User: What surface does this minibinder cover? The target is the RecQ-mediated genome instability protein 1 C-terminal OB-fold domain-containing protein from Strongyloidea, possibly just one domain of it.

Target: MDRFLELKIVLLADVLAKRKFWMLPKIVNVMGVCQVRGELTAKHGSWLLHIDVTDESIESQNCIVASQLLEKLLGFSVRQCEVLSREKNMYELSRCKERAMEVMKSFQRLDLVLSMEIHSQKEKLPLIVKVLSLYEALAAC

Starting binder: MTESEFKEKLFELEEEYAEMEKIQSVSLDPEDGTITFTLTPVDIEKVRELLRQVYELYKEFIQ

Predicted starting complex, target first:
């Protein structure tokens, strides 16, 4: 009971309605499912990935996955991938593809707890900085 | 409810989600290293129903 009081899962719709009153960005925990319909691209030397998050309150909210989180999950940087492509190193590029498949599988869960940095400005998309399963989130408390 | 009951019921919901049809692919363009992900559940209404059940289960557990 007491350790579960430390994990606060919020409804994304509630947070988005309230953020206009915030003085500073906040990190919140949202439980939901990820939809990925796009490209993991490089922009200004950083990974860029948009995902749509479904939770109990919102059918679809476009979010950005933090570049640092993506580097950790993928195990390689944009620069490393660019070098492999220029060198035509198809073996190592194939391994990068296999790793990306593993990252995609980690998003295939019903009970993901997504830690999101949410800004008061409406034009800034939620930024996902951490991903855990519900069990993992509860155990970390 | 007990932690054991919570885990068992949560596992049943996760299995149901795992069995749902999903459009999924990963590809890499060797020309520029672009990686494309697709992961889309086919029946979004069913996903939302499962999420509602997970949320209710979580609320029951922490009360």
């Amino acid at each position: 009971m007491d350790r579960f009081l430390e994990l606060k899962i919020v409804l994304l719709a509630d947070v988005l309605a309230k953020r206009k009153f915030w003085m500073l960005p906040k990190i919140v925990n949202v439980m939901g499912v990820c939809q990925v319909r796009g490209e993991l691209t490089a922009k200004h030397g950083s990974w860029l990935l948009h995902i749509d998050v479904t939770d109990e309150s919102i059918e679809s909210q476009n979010c950005i996955v933090a570049s640092q989180l993506l580097e950790k999950l993928l195990g390689f940087s944009v620069r490393q991938c660019e070098v492999l492509s220029r060198e035509k190193n198809m073996y190592e590029l194939s391994r990068c593809k296999e790793r990306a498949m593993e990252v995609m599988k980690s998003f295939q869960r019903l009970d993901l707890v997504l830690s999101m940095e949410i800004h008061s400005q409406k034009e800034k998309l939620p930024l996902i900085v951490k991903v855990l399963s519900l069990y993992e989130a509860l155990a970390a408390c | 409810m007990t932690e054991s009951e919570f885990k068992e019921k949560l596992f049943e919901l996760e299995e149901e989600y795992a069995e749902m049809e999903k459009i999924q692919s990963v590809s890499l363009d060797p020309e520029d290293g672009t990686i494309t992900f697709t992961l889309t559940p086919v029946d979004i209404e069913k996903v939302r129903e499962l999420l509602r059940q997970v949320y209710e289960l979580y609320k029951e557990f922490i009360q």

Expert: It covers an exposed strand edge and the neighbouring helices and loops. The binder's second strand pairs with that edge, while its two helices lie across a mix of nonpolar and charged residues. All structures here, and all verdicts on binding, are computed rather than measured.

User: What does Y55->M do in the binder's second helix?

Expert: It is predicted to be tolerated. Tyrosine rests against target L11 and E56, whereas methionine reaches target I9 and M31, perhaps an even trade of nonpolar contacts. The starting design remains the current lead, on which each step builds until a superior one replaces it.

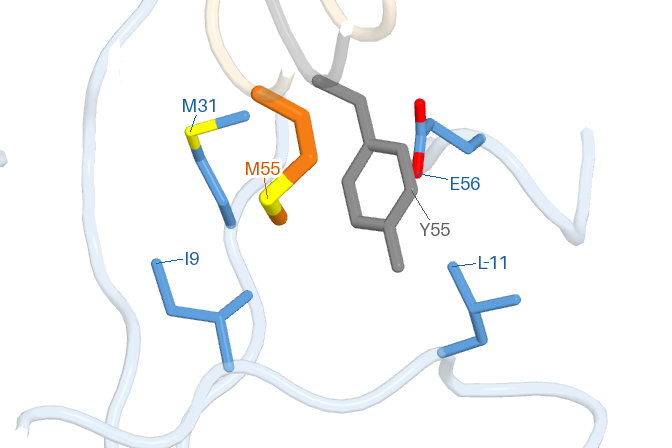
Y55->M, with the old side chain gray, the new one orange, and target I9, L11, M31 and E56 blue. Here and below, any dashes link polar atoms that lie close in one sampled model; the discussion ignores those that don't recur across predictions.

User: And D32->Y, in the loop between the strands?

Expert: Predicted affinity is lower, so it is dropped. Aspartate only grazes target S85, and tyrosine finds no stable partner. Binder Q24 also loses its hydrogen bond to target Q108, so the cost may be indirect.

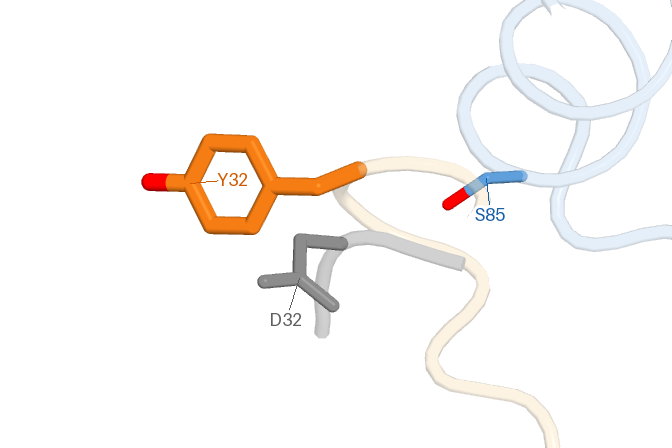
D32->Y beside target S85.

User: What about Y17->F + Q24->K?

Expert: The pair is level by the score and is not kept. Phenylalanine preserves the contacts with target V33, Q108, R109 and L110, suggesting that the hydroxyl is dispensable. Lysine gives up glutamine's hold on target M104 and Q108, though binder K22 now meets Q108 and may compensate.

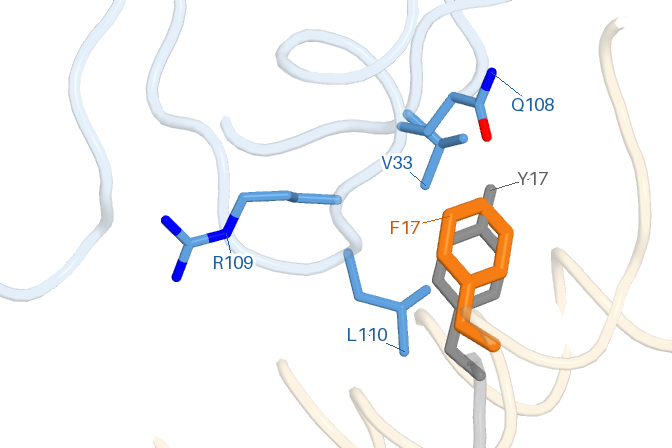
Y17->F among target V33, Q108, R109 and L110.

User: How does F6->V + L13->I + I44->K fare?

Expert: It is far inferior by the score and is discarded. Binder F6 lies against target L134, Y135 and L138, a patch that valine fails to engage. Position 13 stays peripheral, and lysine only skims target E59, where isoleucine sits closely. Losing the ring is a plausible cause, but it is not isolated.

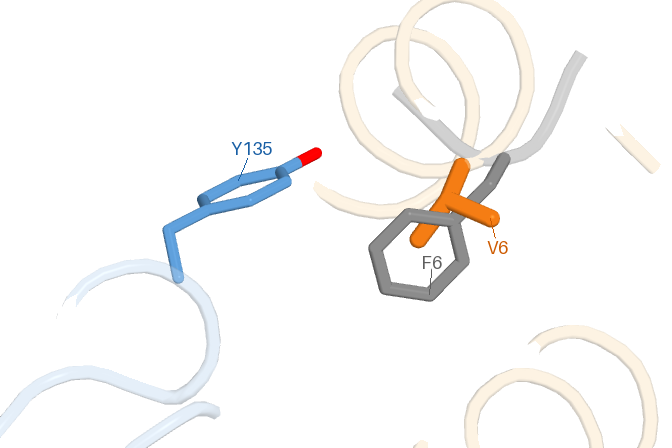
F6->V near target Y135, with the old binder laid onto the new pose.

User: What happens with F6->R + Y17->K + F61->L?

Expert: This step is predicted to be severely damaging, so the current lead stands. No reliable bound arrangement emerges, leaving the new contacts unknown. Binder F6 and Y17 both cover partly nonpolar surfaces that probably suit charges poorly, and the F61 ring beside target F4 disappears too.

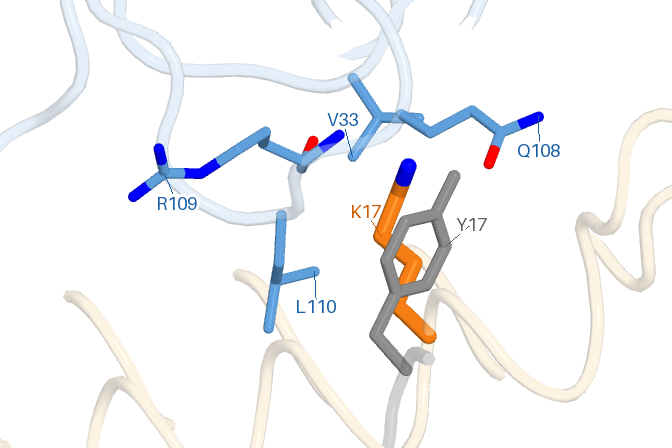
Y17->K with target V33, Q108, R109 and L110, the variant laid onto the earlier design's pose.

User: And L39->F, on the second strand?

Expert: Predicted affinity is higher, making this the current lead. Leucine touches target V36, F107 and Q108; phenylalanine touches C34 and Q108 and keeps the backbone hydrogen bond to V36. The broader ring may fill this space better, although some contacts vanish elsewhere and the contacts alone do not explain the gain.

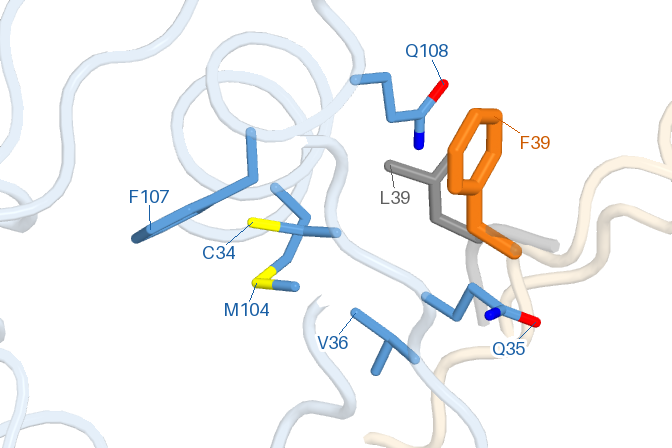
L39->F amid target C34, Q35, V36, M104, F107 and Q108.

User: What about L10->W + T36->H?

Expert: Predicted affinity is much lower, and neither mutation is kept. In the current lead, L10 sits against target D111, and T36 brushes target G38 and E39. The variant cannot be placed with confidence, so crowding by the bulky tryptophan is only a guess.

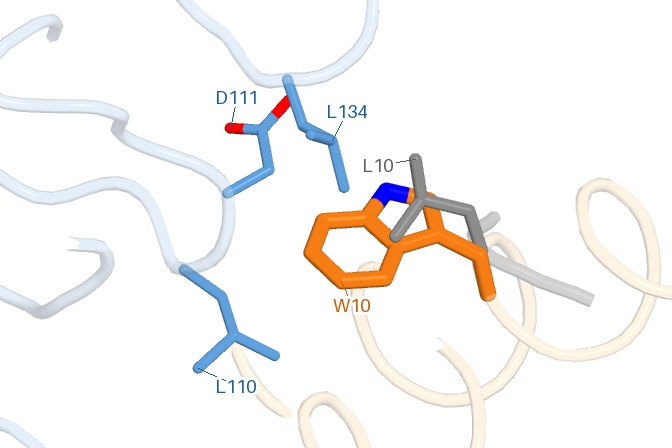
L10->W near target L110, D111 and L134.

User: How does Y55->L compare?

Expert: It is inferior by the score, so tyrosine stays. In the current lead the ring meets target I9 and M31; leucine keeps M31 but exchanges I9 for E56. Binder F6 also loses target L134 and L138. Leucine may lack the reach of tyrosine or the tolerated methionine.

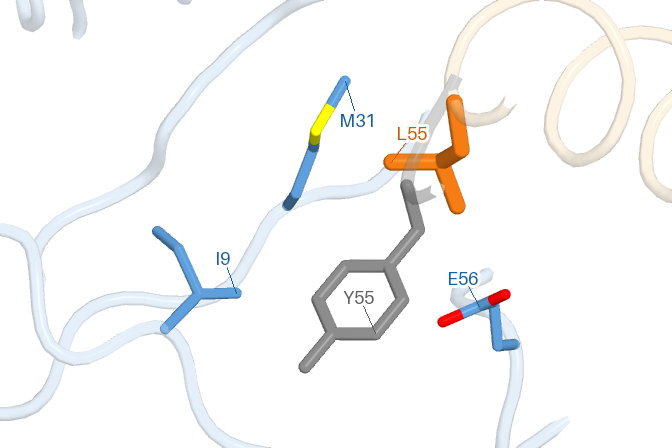
Y55->L with target I9, M31 and E56.

User: What comes of E14->N + I23->L + G33->I?

Expert: The combination is predicted to be advantageous and becomes the current lead. Asparagine keeps the hydrogen bond to the target's L110 backbone and replaces a like-charge approach to target D111 with another hydrogen bond. Positions 23 and 33 both gain partners: leucine meets target M101 and K105, and isoleucine nestles among target A42, W47, C81 and E82. Any of these could outweigh the loss of binder F39's backbone bond to target V36.

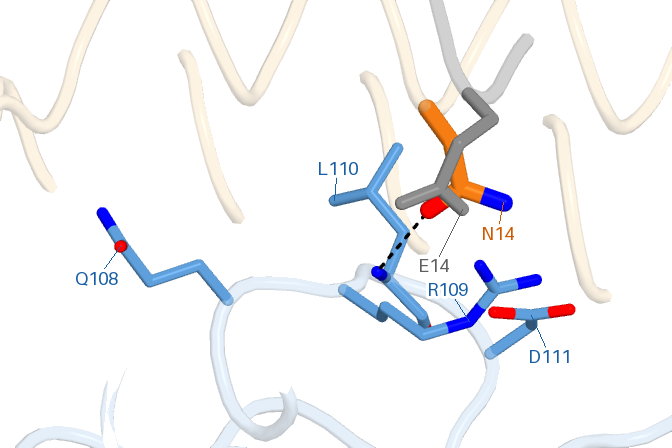
E14->N beside target Q108, R109, L110 and D111.

User: And I33->M?

Expert: Predicted affinity is about the same, and isoleucine stays. Methionine retains side-chain contact only with target C81, but a backbone hydrogen bond forms with target A42, possibly offsetting the looser fit.

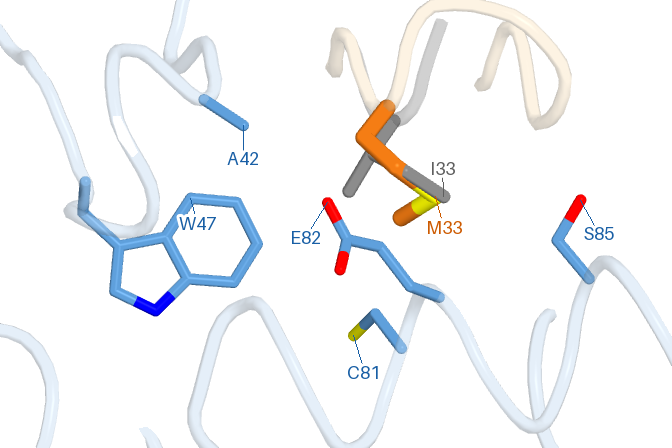
I33->M among target A42, W47, C81, E82 and S85.

User: What does E21->D + Y55->F + Q63->I do?

Expert: It is predicted to be tolerated, without displacing the current lead. Aspartate adds a hydrogen bond to target Q108, phenylalanine shifts from target M31 and E56 to F4, and isoleucine reaches target M1. Extra contacts evidently need not raise predicted affinity.

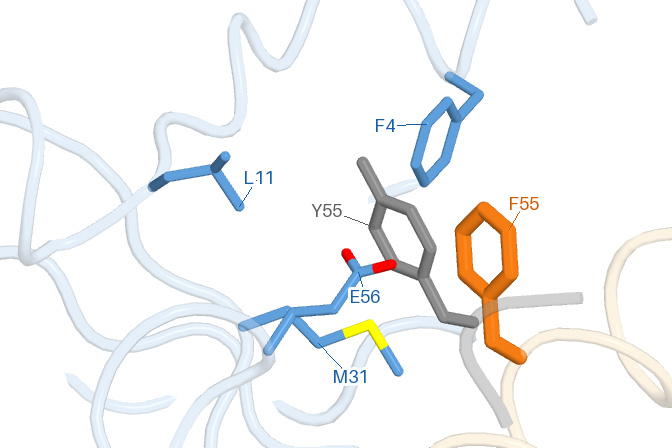
Y55->F with target F4, L11, M31 and E56.

User: How about L28->V + I33->E + V47->W?

Expert: It is far inferior by the score and is set aside, with no trustworthy placement. Valine shortens a side chain lying on target L93 and K97, glutamate brings charge to the site around target W47 and C81, and tryptophan adds bulk against target V33. Each could contribute.

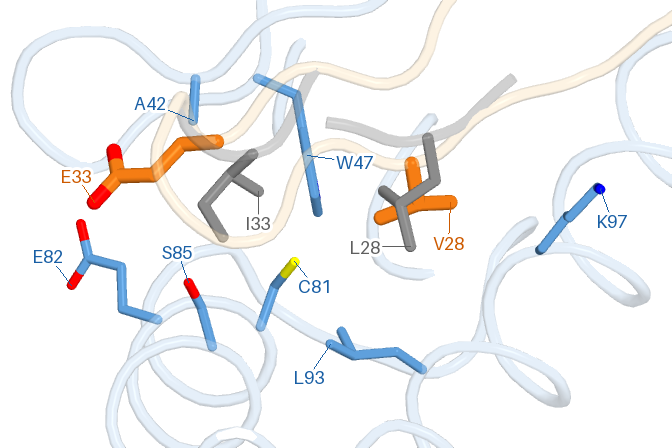
I33->E and L28->V with target A42, W47, C81, E82, S85, L93 and K97.

User: And E3->V, in the first helix?

Expert: It is neutral by the score and is not adopted. Valine still leans on target Y135 without glutamate's hydrogen bond, suggesting that this bond adds little.

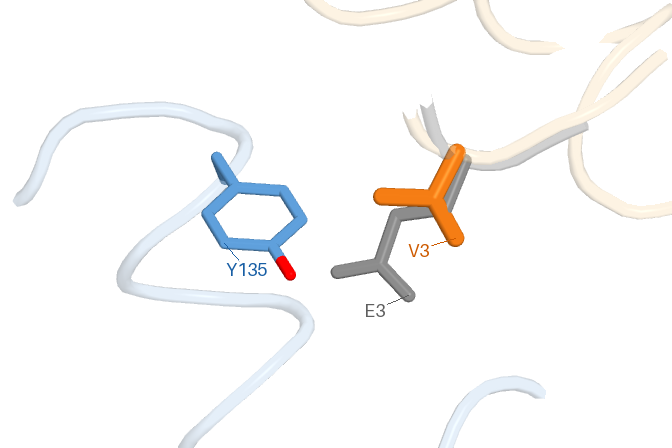
E3->V beside target Y135.

User: What happens with E45->K + L50->F?

Expert: It is predicted to be strongly damaging and is rejected. Lysine removes a like-charge approach to target E59 but gains no partner. Phenylalanine extends from target L110 to V33 and D111, while binder L10 loses target D111 and binder N14 loses its bond to the target's L110 backbone. The larger ring may be displacing its neighbours, though it is not tested alone.

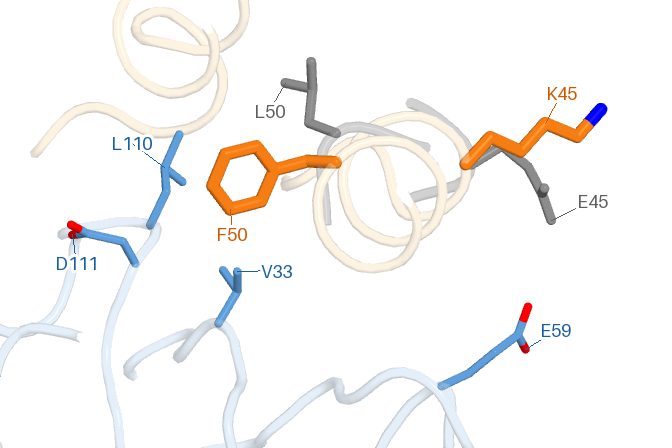
L50->F and E45->K with target V33, E59, L110 and D111.

User: What about L10->Q + L13->K?

Expert: Predicted affinity is lower, so both leucines stay. Locally little changes: position 10 still meets target D111, and 13 still grazes target L110. However, binder F6 loses target L134 and L138, hinting that these polar replacements unsettle the first helix.

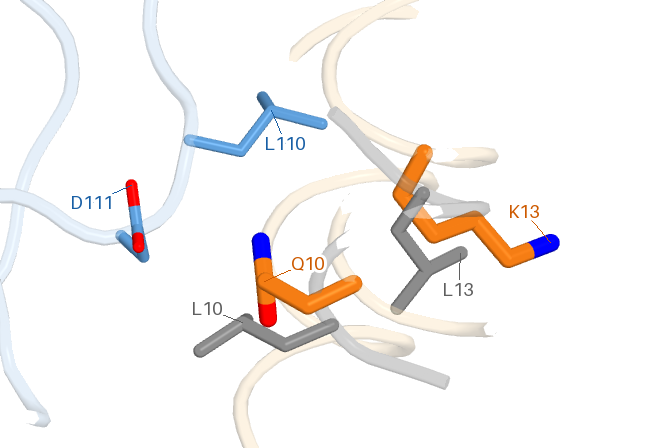
L10->Q and L13->K near target L110 and D111.

User: How does L51->H + Y55->W fare?

Expert: It is superior by the score and becomes the current lead. Leucine lies over target G32, T54 and D55; histidine covers M31, G32, V33 and D55 and hydrogen-bonds to the target backbone at M31 and L110. Tryptophan keeps target M31 and E56 and adds I9. Satisfying backbone polar groups and covering more nonpolar surface could both help, and this step cannot separate them.

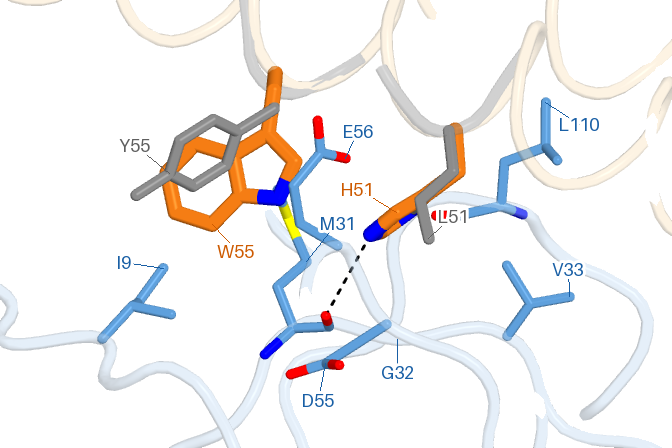
L51->H and Y55->W with target I9, M31, G32, V33, D55, E56 and L110.

User: And K7->M + F37->I + V54->I?

Expert: Predicted affinity is essentially unchanged, and the current lead holds. Position 7 keeps target Y135, 37 keeps target A100 and M104 while adding M101, and 54 keeps target M31, L110 and D111. These nonpolar replacements seem to do much the same job.

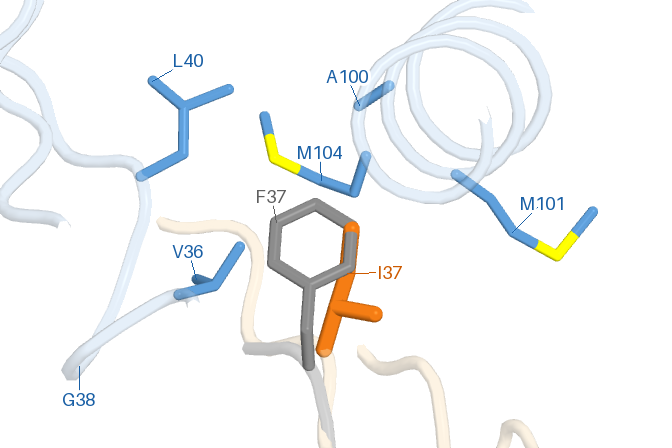
F37->I among target V36, G38, L40, A100, M101 and M104.

User: What does E3->N + E45->N do?

Expert: It is predicted to be tolerated but is not carried forward. Position 3 loses its hydrogen bond and most of its contact with target Y135, while 45 has no lasting partner either way. Neither charge appears essential.

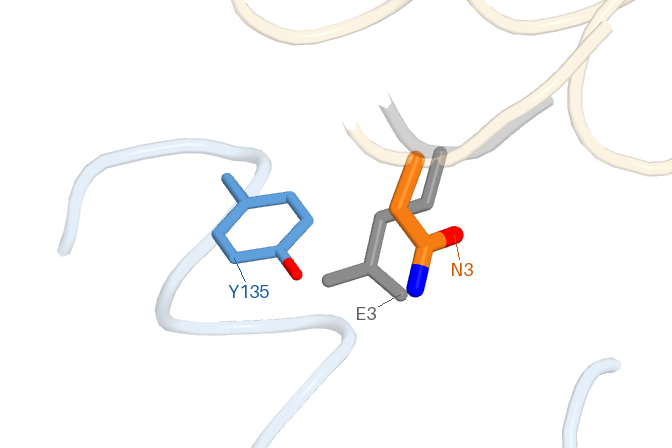
E3->N beside target Y135.

User: What about F6->W + K22->Y?

Expert: It is comparable by the score, so the current lead stays. Tryptophan covers target L134, Y135 and L138 as phenylalanine does, consistent with that patch accepting either aromatic. Position 22 remains at the fringe of target Q108.

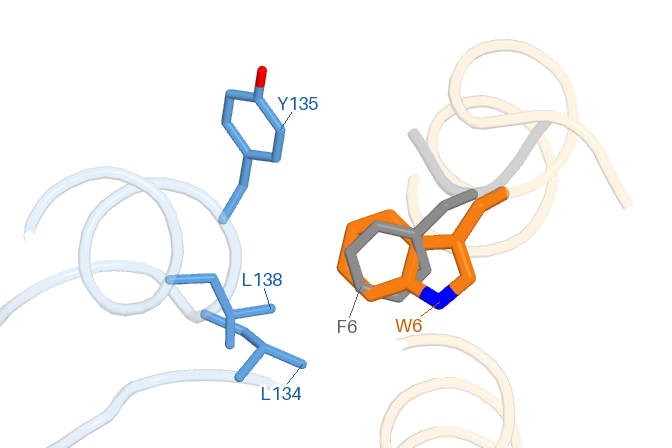
F6->W against target L134, Y135 and L138.

User: Which design is best overall?

Expert: The one carrying E14->N + I23->L + G33->I + L39->F + L51->H + Y55->W. Its predicted affinity is far higher than the starting binder's, and its interface is modelled with confidence.

Final binder: MTESEFKEKLFELNEEYAEMEKLQSVSLDPEDITITFTFTPVDIEKVRELHRQVWELYKEFIQ

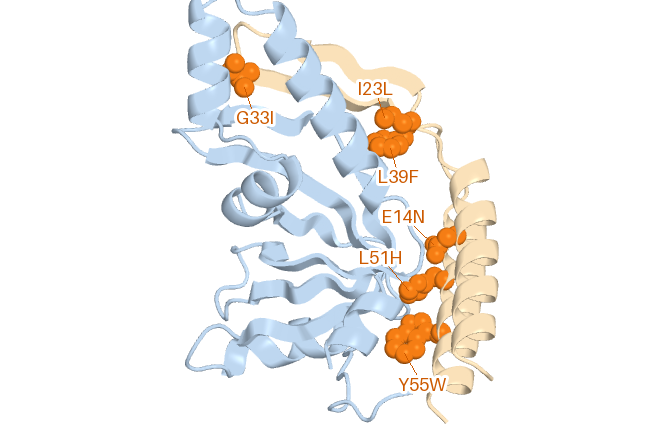
The final complex, with the target pale blue, the binder pale orange, and side chains that differ from the start as orange spheres.

User: So what does this target want from a binder?

Expert: The predictions favor a strand that pairs with target L40 and A42 through binder positions 35 and 33 and presents hydrophobic side chains: isoleucine or methionine at 33, phenylalanine or isoleucine at 37, and phenylalanine at 39, the only gain traced to a single mutation. Leucine at binder 23 adds contact with target M101 and K105.

On the binder's helices, they favor aromatics at 6, facing target L134, Y135 and L138, and at 17, facing target V33 and Q108 to L110. Position 55 suits a large ring or methionine near target I9 and M31. Hydrogen-bonding side chains fit where target backbone is available, as with asparagine at 14, which also avoids a negative charge beside target D111, and histidine at 51.

They disfavor tyrosine at binder 32 and leucine at 55. Less certainly, because these mutations come in groups, they argue against a small or charged residue at 6, charge at 17 or 33, polar replacements at 10 and 13, and added bulk at 10, 47 or 50.